Shaping an antibody against a LysR family regulator

How does an antibody grip a surface where charge and grease sit side by side? This site, on a LysR family transcriptional regulator from Pseudomonadota, is largely helical and rich in arginine. Its charges call for partners, while the hydrophobic side chains between them call for close packing.

The target sequence: MTLTELRYIVAVAQERHFGRAARRCFVSQPTLSIAIKKLEEELAVSLFDRSSNDIITTEAGERIVAQARKVLKEAELIRHLANEEQNELEGAFKLGLILRLRHTCCRN

The starting antibody Fv: VH: QVQLVQSGAEVKKPGASVKVSCKASGYDPDIPDIHWVRQAPGQRPEWMGWIDLILFEDKYSQKFQDRVNLTRDTSASTVFMELINLRFEDTAIYYCIRAKDDFPWGQGTLVTVSS VL: EIVLTQSPLSLPVTLGQPASISCRSSQDLVDDDGDVYLNWFQQRPGQSPRRLIYKASNRDSGVPDRFSGSGSGTDFTLRISRVEAEDIGVYYCMQDLQYLLTFGQGTRLEIK

Folding the sequences together gives this model.
């Protein structure tokens, strides 16, 4: 189970259309369909009902997609925390470098 | 109906950075993707990148990928475009676009790069 | 990258006369369901672009019926049946088949 697979099922639930979901995820429709089918086999559940013109998320699929959204949000939080550390370090580093350059320039 | 409101015009020196905000109103802030384009004087709009507010993905044009960062504040229904190491040719109007429904554009943010 | 080529780039017209703008795509803009991902935008001087036509032929809400779009595959046309003074501006075709949006060069519509 991968974050990519979780993005795919969230996209299909939102778009209710495999082709639109595939475009939104920047992959081919067959690639997206195969990955979702493998995830359904791994989880031993059907996430989507394909019997009508519109794709319908199953009852189990609704709960799993809701959890997938939470996982994606927590993964994004990890990226934000890493970015906050880098931005704070860059600011302090820049100020420190400016002060060091002033001292170096005066002595050279 | 969705409205996109951008931050005001900015004047910058070469080598500086600019951060343009785009606030969406009238919809659930977790729903759409936002594109960023710019339009230099007399030129066609040029795509810079895209950020997805639900899938938490972003994509960048190869031309801008080393200088553009797209971020979001989901609590405020706001996305940001930051362009670093500004050059004279970065003088343009920057737009955010919601590629859904009636395809609304923000009002545009003029960024002028001059010495 | 999908390239869009517009013709003409400059279009002087007399008020009340028809106008026609062509857009050619470097690749087919139709998806597996038969939807066509070609849009037409109008940009009046000093304003943001406004969408007129989506999916090659559908008018957006509030767009006058003198505007129409046609075409399929790689060749598309925007028509204005009778040009009015408020139609002055630049017209762009745009594709959104891929989320990497690309625009035509623009056609500047001017009154003679």

Every structure here is computed, and every effect on binding comes from a model's assessment of the interface, not from measurement. Numbering runs sequentially along each chain; antibody residues are marked VH or VL, and their partners belong to the target.

1. VH Phe56, in CDR-H2, lies against the target's Leu72, Lys73 and Glu76, while VL Tyr99, in CDR-L3, rests on Arg24 and Phe26. What happens to binding if we go with VH F56N and VL Y99L? It is predicted to get much weaker, and the model finds no reliable placement for the antibody. Losing aromatic surface may be the cause, but we cannot separate the mutations.

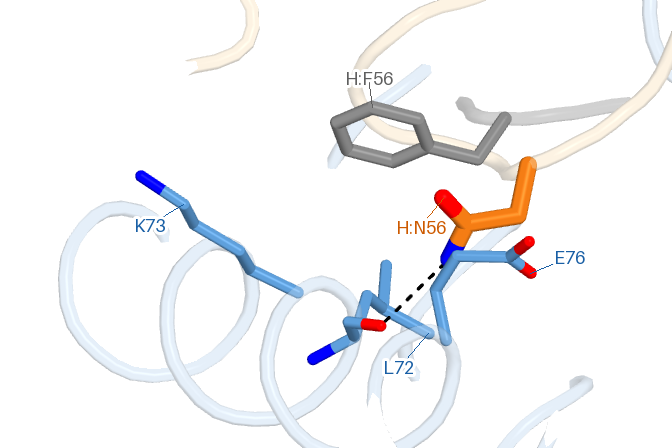
VH F56N beside target Leu72, Lys73 and Glu76, with the old side chain gray, the new one orange and target residues blue. The close-ups each come from a single predicted structure, whose polar contacts are dashed; a bond that most other predictions lack is treated as absent in the text.

2. In CDR-H2, VH Asp52 forms a salt bridge with Arg24. VH Leu55 nestles among Arg7, Val10, Ala11 and Arg24, its backbone hydrogen-bonded to Arg7. Do VH D52A and L55V reduce affinity? Yes, sharply, by prediction, leaving no dependable pose. Alanine cannot pair with a charge and valine has less reach than leucine; either could be responsible.

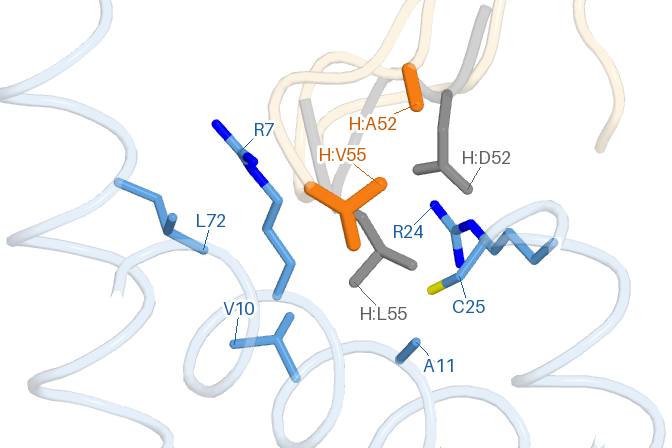
VH D52A and L55V with target Arg7, Val10, Ala11 and Arg24.

3. VH Asp52 pairs with Arg24, and VH Glu57, in the same loop, with Arg7. Is a variant with VH D52Y and E57Q likely to gain or lose affinity? Likely neither; predicted affinity holds. The pose shifts: VH Tyr52 leans on Arg24 and hydrogen-bonds to Glu15, while VH Gln57 hydrogen-bonds to Arg7 and the backbone of Arg24. These contacts may offset the lost salt bridges. We stay with the starting design.

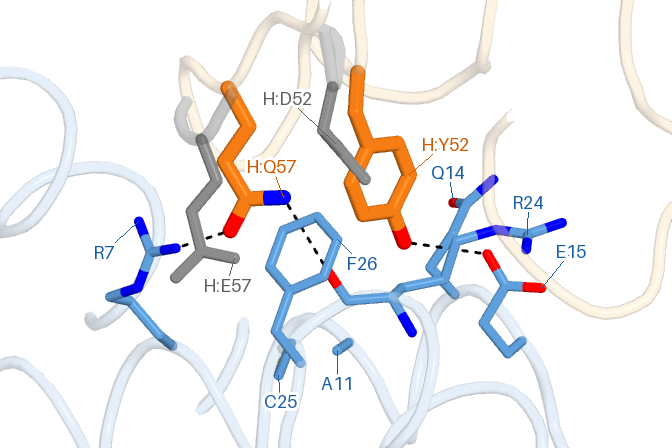
VH D52Y and E57Q with target Arg7, Glu15 and Arg24.

4. VH Phe56 covers Leu72, Lys73 and Glu76, whereas VL Asp35, in CDR-L1, has no lasting contact. What happens with VH F56Y and VL D35R? Predicted binding improves, and both mutations enter the running best. VH Tyr56 keeps the ring's partners, VH Thr74 now meets His80, and the VL Leu97 backbone hydrogen-bonds to Arg23. A hydroxyl may suit the charged surroundings, while VL Arg35 sits near the like-charged Arg20, but neither mutation can claim the credit alone.

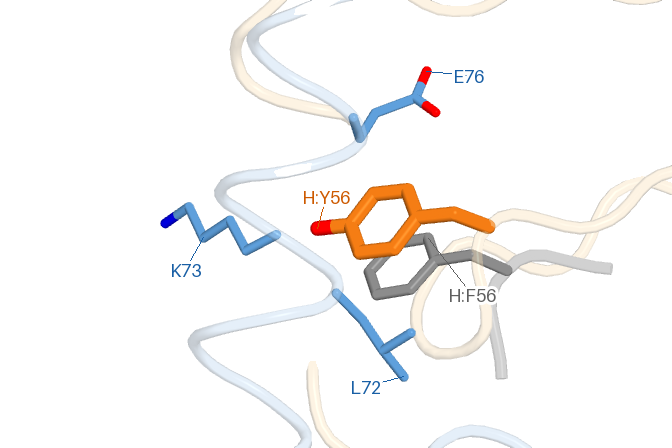
VH F56Y with target Leu72, Lys73 and Glu76.

5. VL Tyr37, in CDR-L1, hydrogen-bonds to Arg23. Does VL Y37K reduce affinity? Yes, the model says it does. The lysine finds no stable partner, and other links vanish, including VL Leu97 to Arg23 and VH Asp30 to Arg69. A positive side chain is probably unwelcome beside this arginine.

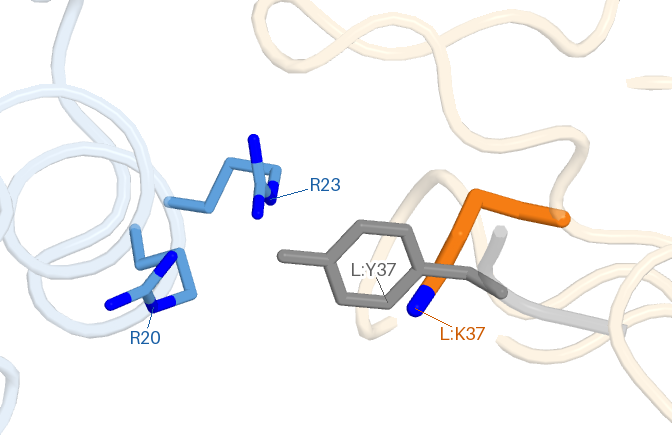
VL Y37K near target Arg20 and Arg23.

6. VH Tyr56 spans Leu72, Lys73 and Glu76. Should we expect VH Y56L to gain or lose affinity? We should expect a large loss. Leucine still reaches Leu72 and Glu76 but lets go of Lys73. Hydrophobicity alone seems insufficient where a broad, flat ring can cover the helix face.

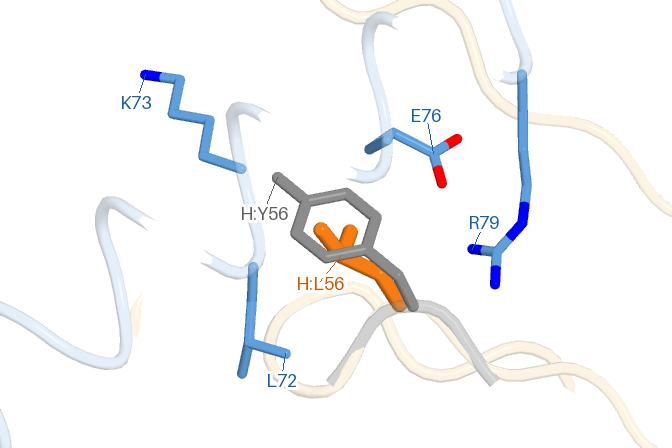
VH Y56L with target Leu72, Lys73 and Glu76.

7. VH Glu57 lies along Arg7 and makes a salt bridge with it. What happens if we go with VH E57L? Computed binding improves, giving a new running best. Leucine stays against Arg7 and adds Cys25, while VH Leu55 regains a contact with Ala11 lost in round 4. Arginine has a hydrocarbon stem as well as a charged tip, and packing here apparently outweighs charge pairing.

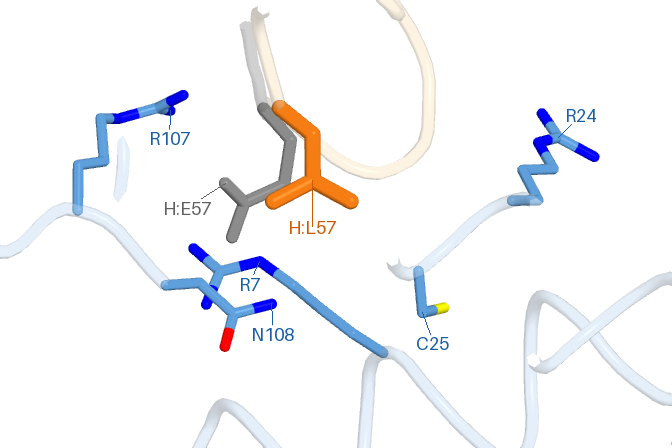
VH E57L with target Arg7, Arg24 and Cys25.

8. VH Leu55 sits among Arg7, Val10, Ala11 and Arg24, and VL Asp33, in CDR-L1, touches and hydrogen-bonds to His17. Do VH L55F and VL D33Y reduce affinity? Yes, the predicted drop is large, and no convincing complex forms. Phenylalanine may crowd leucine's niche, though the tyrosine could also be at fault.

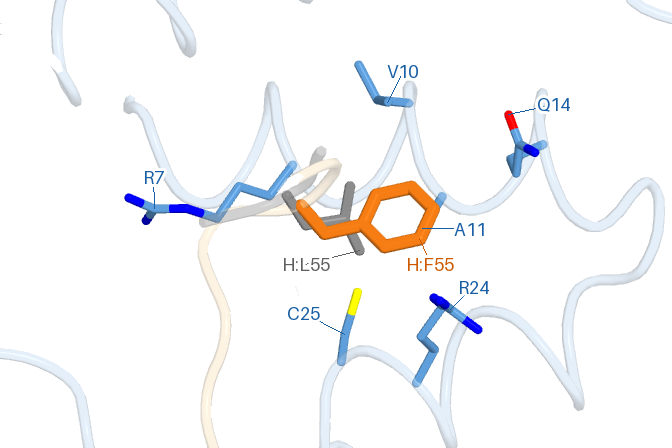
VH L55F with target Arg7, Val10, Ala11 and Arg24.

9. VL Asp32, in CDR-L1, only grazes His17 and Gln29, while VL Tyr99 rests on Arg24 and Phe26. Are VL D32Y and Y99D likely to gain or lose affinity? They are predicted to gain, and both join the running best. VL Tyr32 lies over His17, Gly19 and Arg20, and VL Asp99 forms a salt bridge with Arg24 despite the nearby negative Glu15. VL Asp33 also trades His17 for a salt bridge with Arg20. Either the new packing or the new charge pairs could explain the gain.

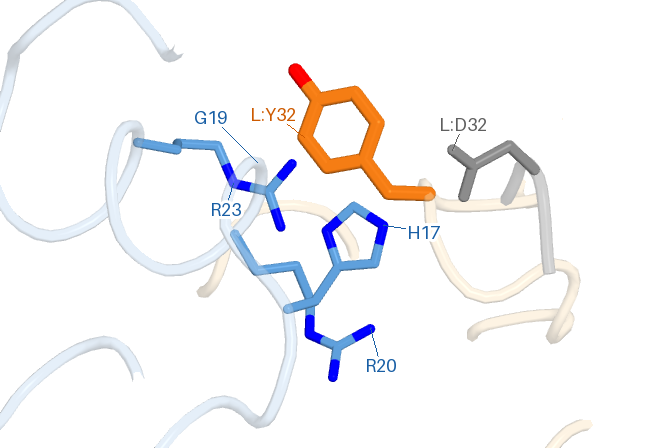
VL D32Y with target His17, Gly19 and Arg20, the old binder laid onto the new pose.

10. VH Asp52 pairs with Arg24, and VH Tyr56 covers Leu72, Lys73 and Glu76. What happens with VH D52E and Y56E? Binding is modelled as far weaker, with no trustworthy pose. Removing the ring and placing an acid near Glu76 may be enough, so we learn little about the longer acid at VH 52.

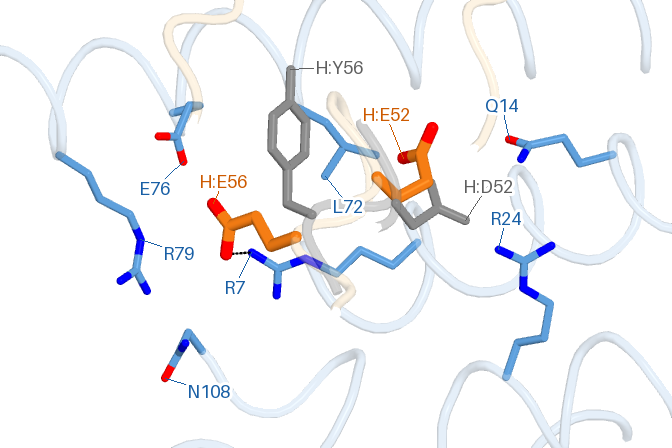
VH D52E and Y56E with target Arg24, Leu72 and Glu76.

11. VL Tyr32 lies over His17, Gly19 and Arg20. Does reverting it with VL Y32D reduce affinity? No, the prediction stays about where it is. The aspartate holds no partner, although VH Asp30 pairs with Arg69 and VH Asp33 meets Arg24. This suggests that VL Y99D supplies most of the gain in round 9. The running best keeps its tyrosine.

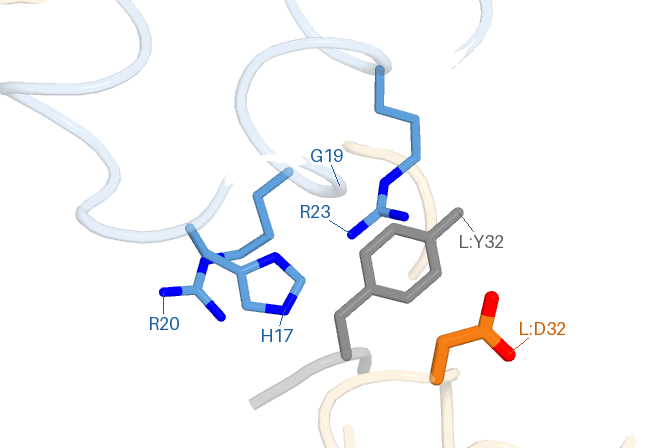
VL Y32D near target His17, Gly19 and Arg20.

12. VH Asp52 pairs with Arg24, while VH Asp58, also in CDR-H2, just brushes Phe26. Are VH D52L and D58G likely to gain or lose affinity? They are predicted to lose heavily, and the antibody's placement becomes uncertain. Leucine offers neither aspartate's charge nor tyrosine's hydrogen bond, and glycine may loosen the loop; we cannot tell which matters.

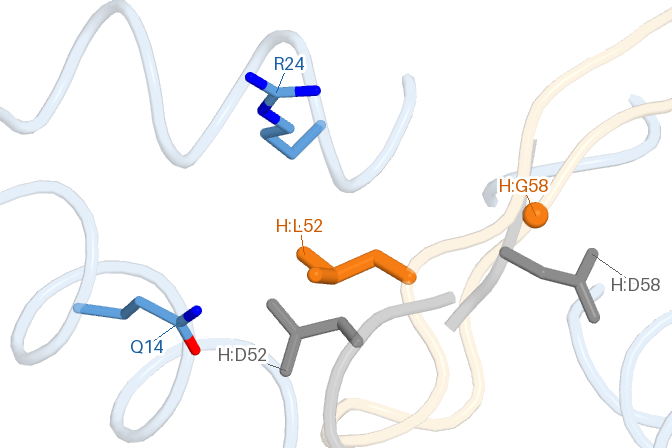
VH D52L and D58G with target Gln14 and Arg24.

13. VL Asp31, in CDR-L1, touches Arg20 and forms a salt bridge with Arg23. What happens if we go with VL D31V? Predicted binding weakens. Valine keeps neither contact, and a new hydrogen bond from VH Asp66 to His103 does not compensate. This position appears to need the charge.

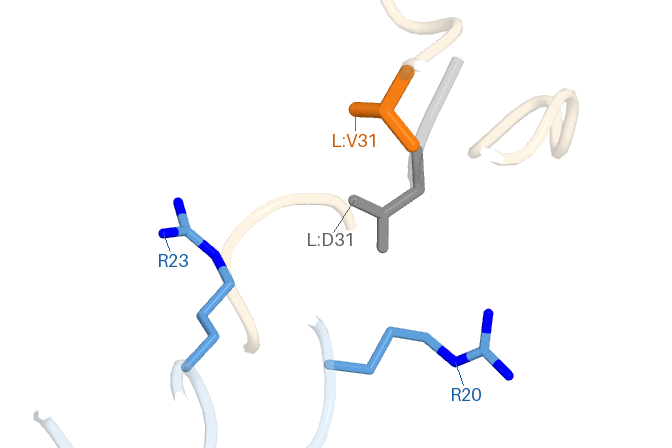
VL D31V near target Arg20 and Arg23.

14. VH Leu55 fits against Arg7, Val10, Ala11 and Arg24, and VH Asp58 skims Phe26. Do VH L55F and D58G reduce affinity? Yes, greatly, in the model, which settles on no credible pose. Each mutation has appeared in another poor pair, so crowding and loop flexibility both remain suspects.

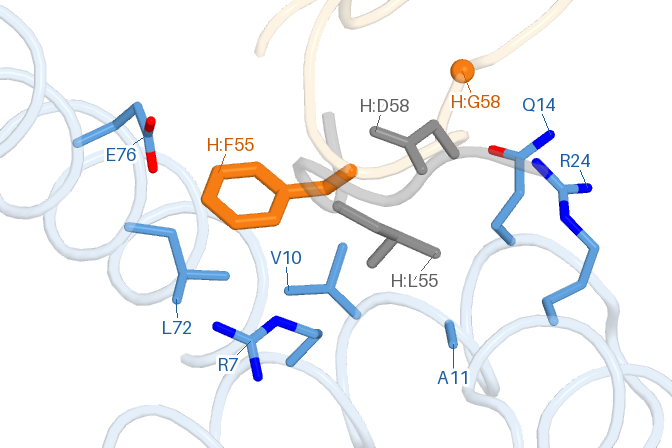
VH L55F and D58G with target Arg7, Val10, Ala11 and Arg24.

15. VH Tyr56 covers Leu72, Lys73 and Glu76, and VH Leu57 now touches Arg7, Cys25 and Phe26. Are VH Y56I and L57M likely to gain or lose affinity? A large loss is predicted. Methionine keeps leucine's partners, but isoleucine misses Lys73, and VH Leu55 slips off Arg24. The echo of round 6 points to the missing ring as the likelier cause.

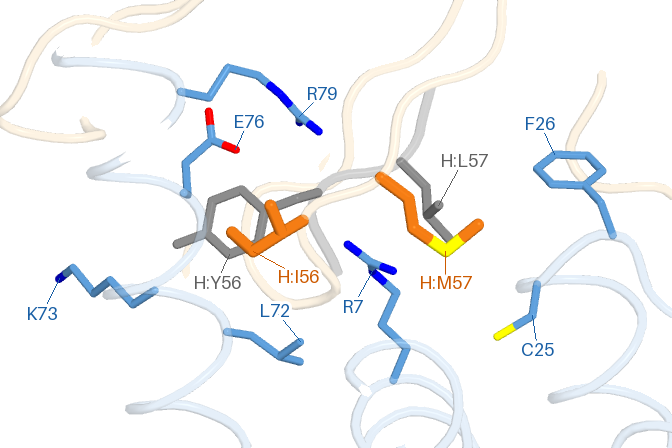
VH Y56I and L57M with target Arg7, Cys25, Phe26, Leu72, Lys73 and Glu76.

The best design overall comes from round 9 and carries VH F56Y and E57L with VL D32Y, D35R and Y99D. It is predicted to bind far better than the start, through a confidently modelled interface.

Its sequence: VH: QVQLVQSGAEVKKPGASVKVSCKASGYDPDIPDIHWVRQAPGQRPEWMGWIDLILYLDKYSQKFQDRVNLTRDTSASTVFMELINLRFEDTAIYYCIRAKDDFPWGQGTLVTVSS VL: EIVLTQSPLSLPVTLGQPASISCRSSQDLVDYDGRVYLNWFQQRPGQSPRRLIYKASNRDSGVPDRFSGSGSGTDFTLRISRVEAEDIGVYYCMQDLQDLLTFGQGTRLEIK

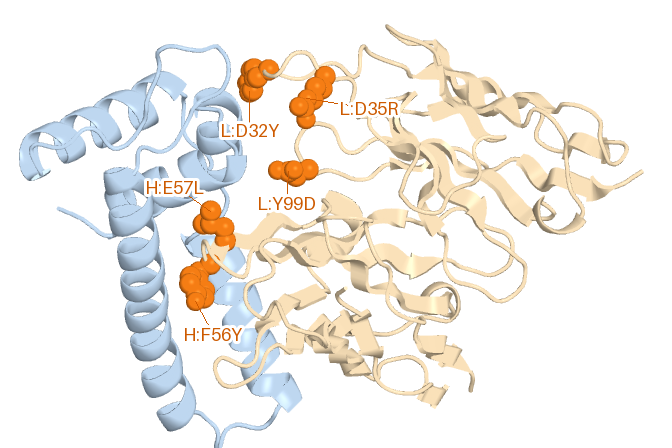
The final complex, with the target pale blue, the binder pale orange and the side chains that differ from the start as orange spheres.

So what does this target want? The predictions favor an aromatic ring at VH 56 across Leu72, Lys73 and Glu76, and a hydrophobic side chain at VH 57 against Arg7, Cys25 and Phe26. They favor aspartate at VL 31 for Arg23 and, by inference, at VL 99 for Arg24. Leucine at VH 55 and aspartate at VH 52 are sensible to keep, although neither is changed alone and tyrosine at VH 52 is tolerated in one pairing. VL 32 accepts either tyrosine or aspartate. VH framework contacts with His80, Leu95 and Arg102 extend the interface but go untested.

The predictions argue against a non-aromatic residue at VH 56, lysine in place of VL Tyr37 and valine at VL 31, and more tentatively against resizing VH Leu55 or putting glycine at VH 58. Above all, they favor treating each arginine separately: Arg23 and Arg24 seem to reward an opposite charge, while Arg7 seems to reward packing.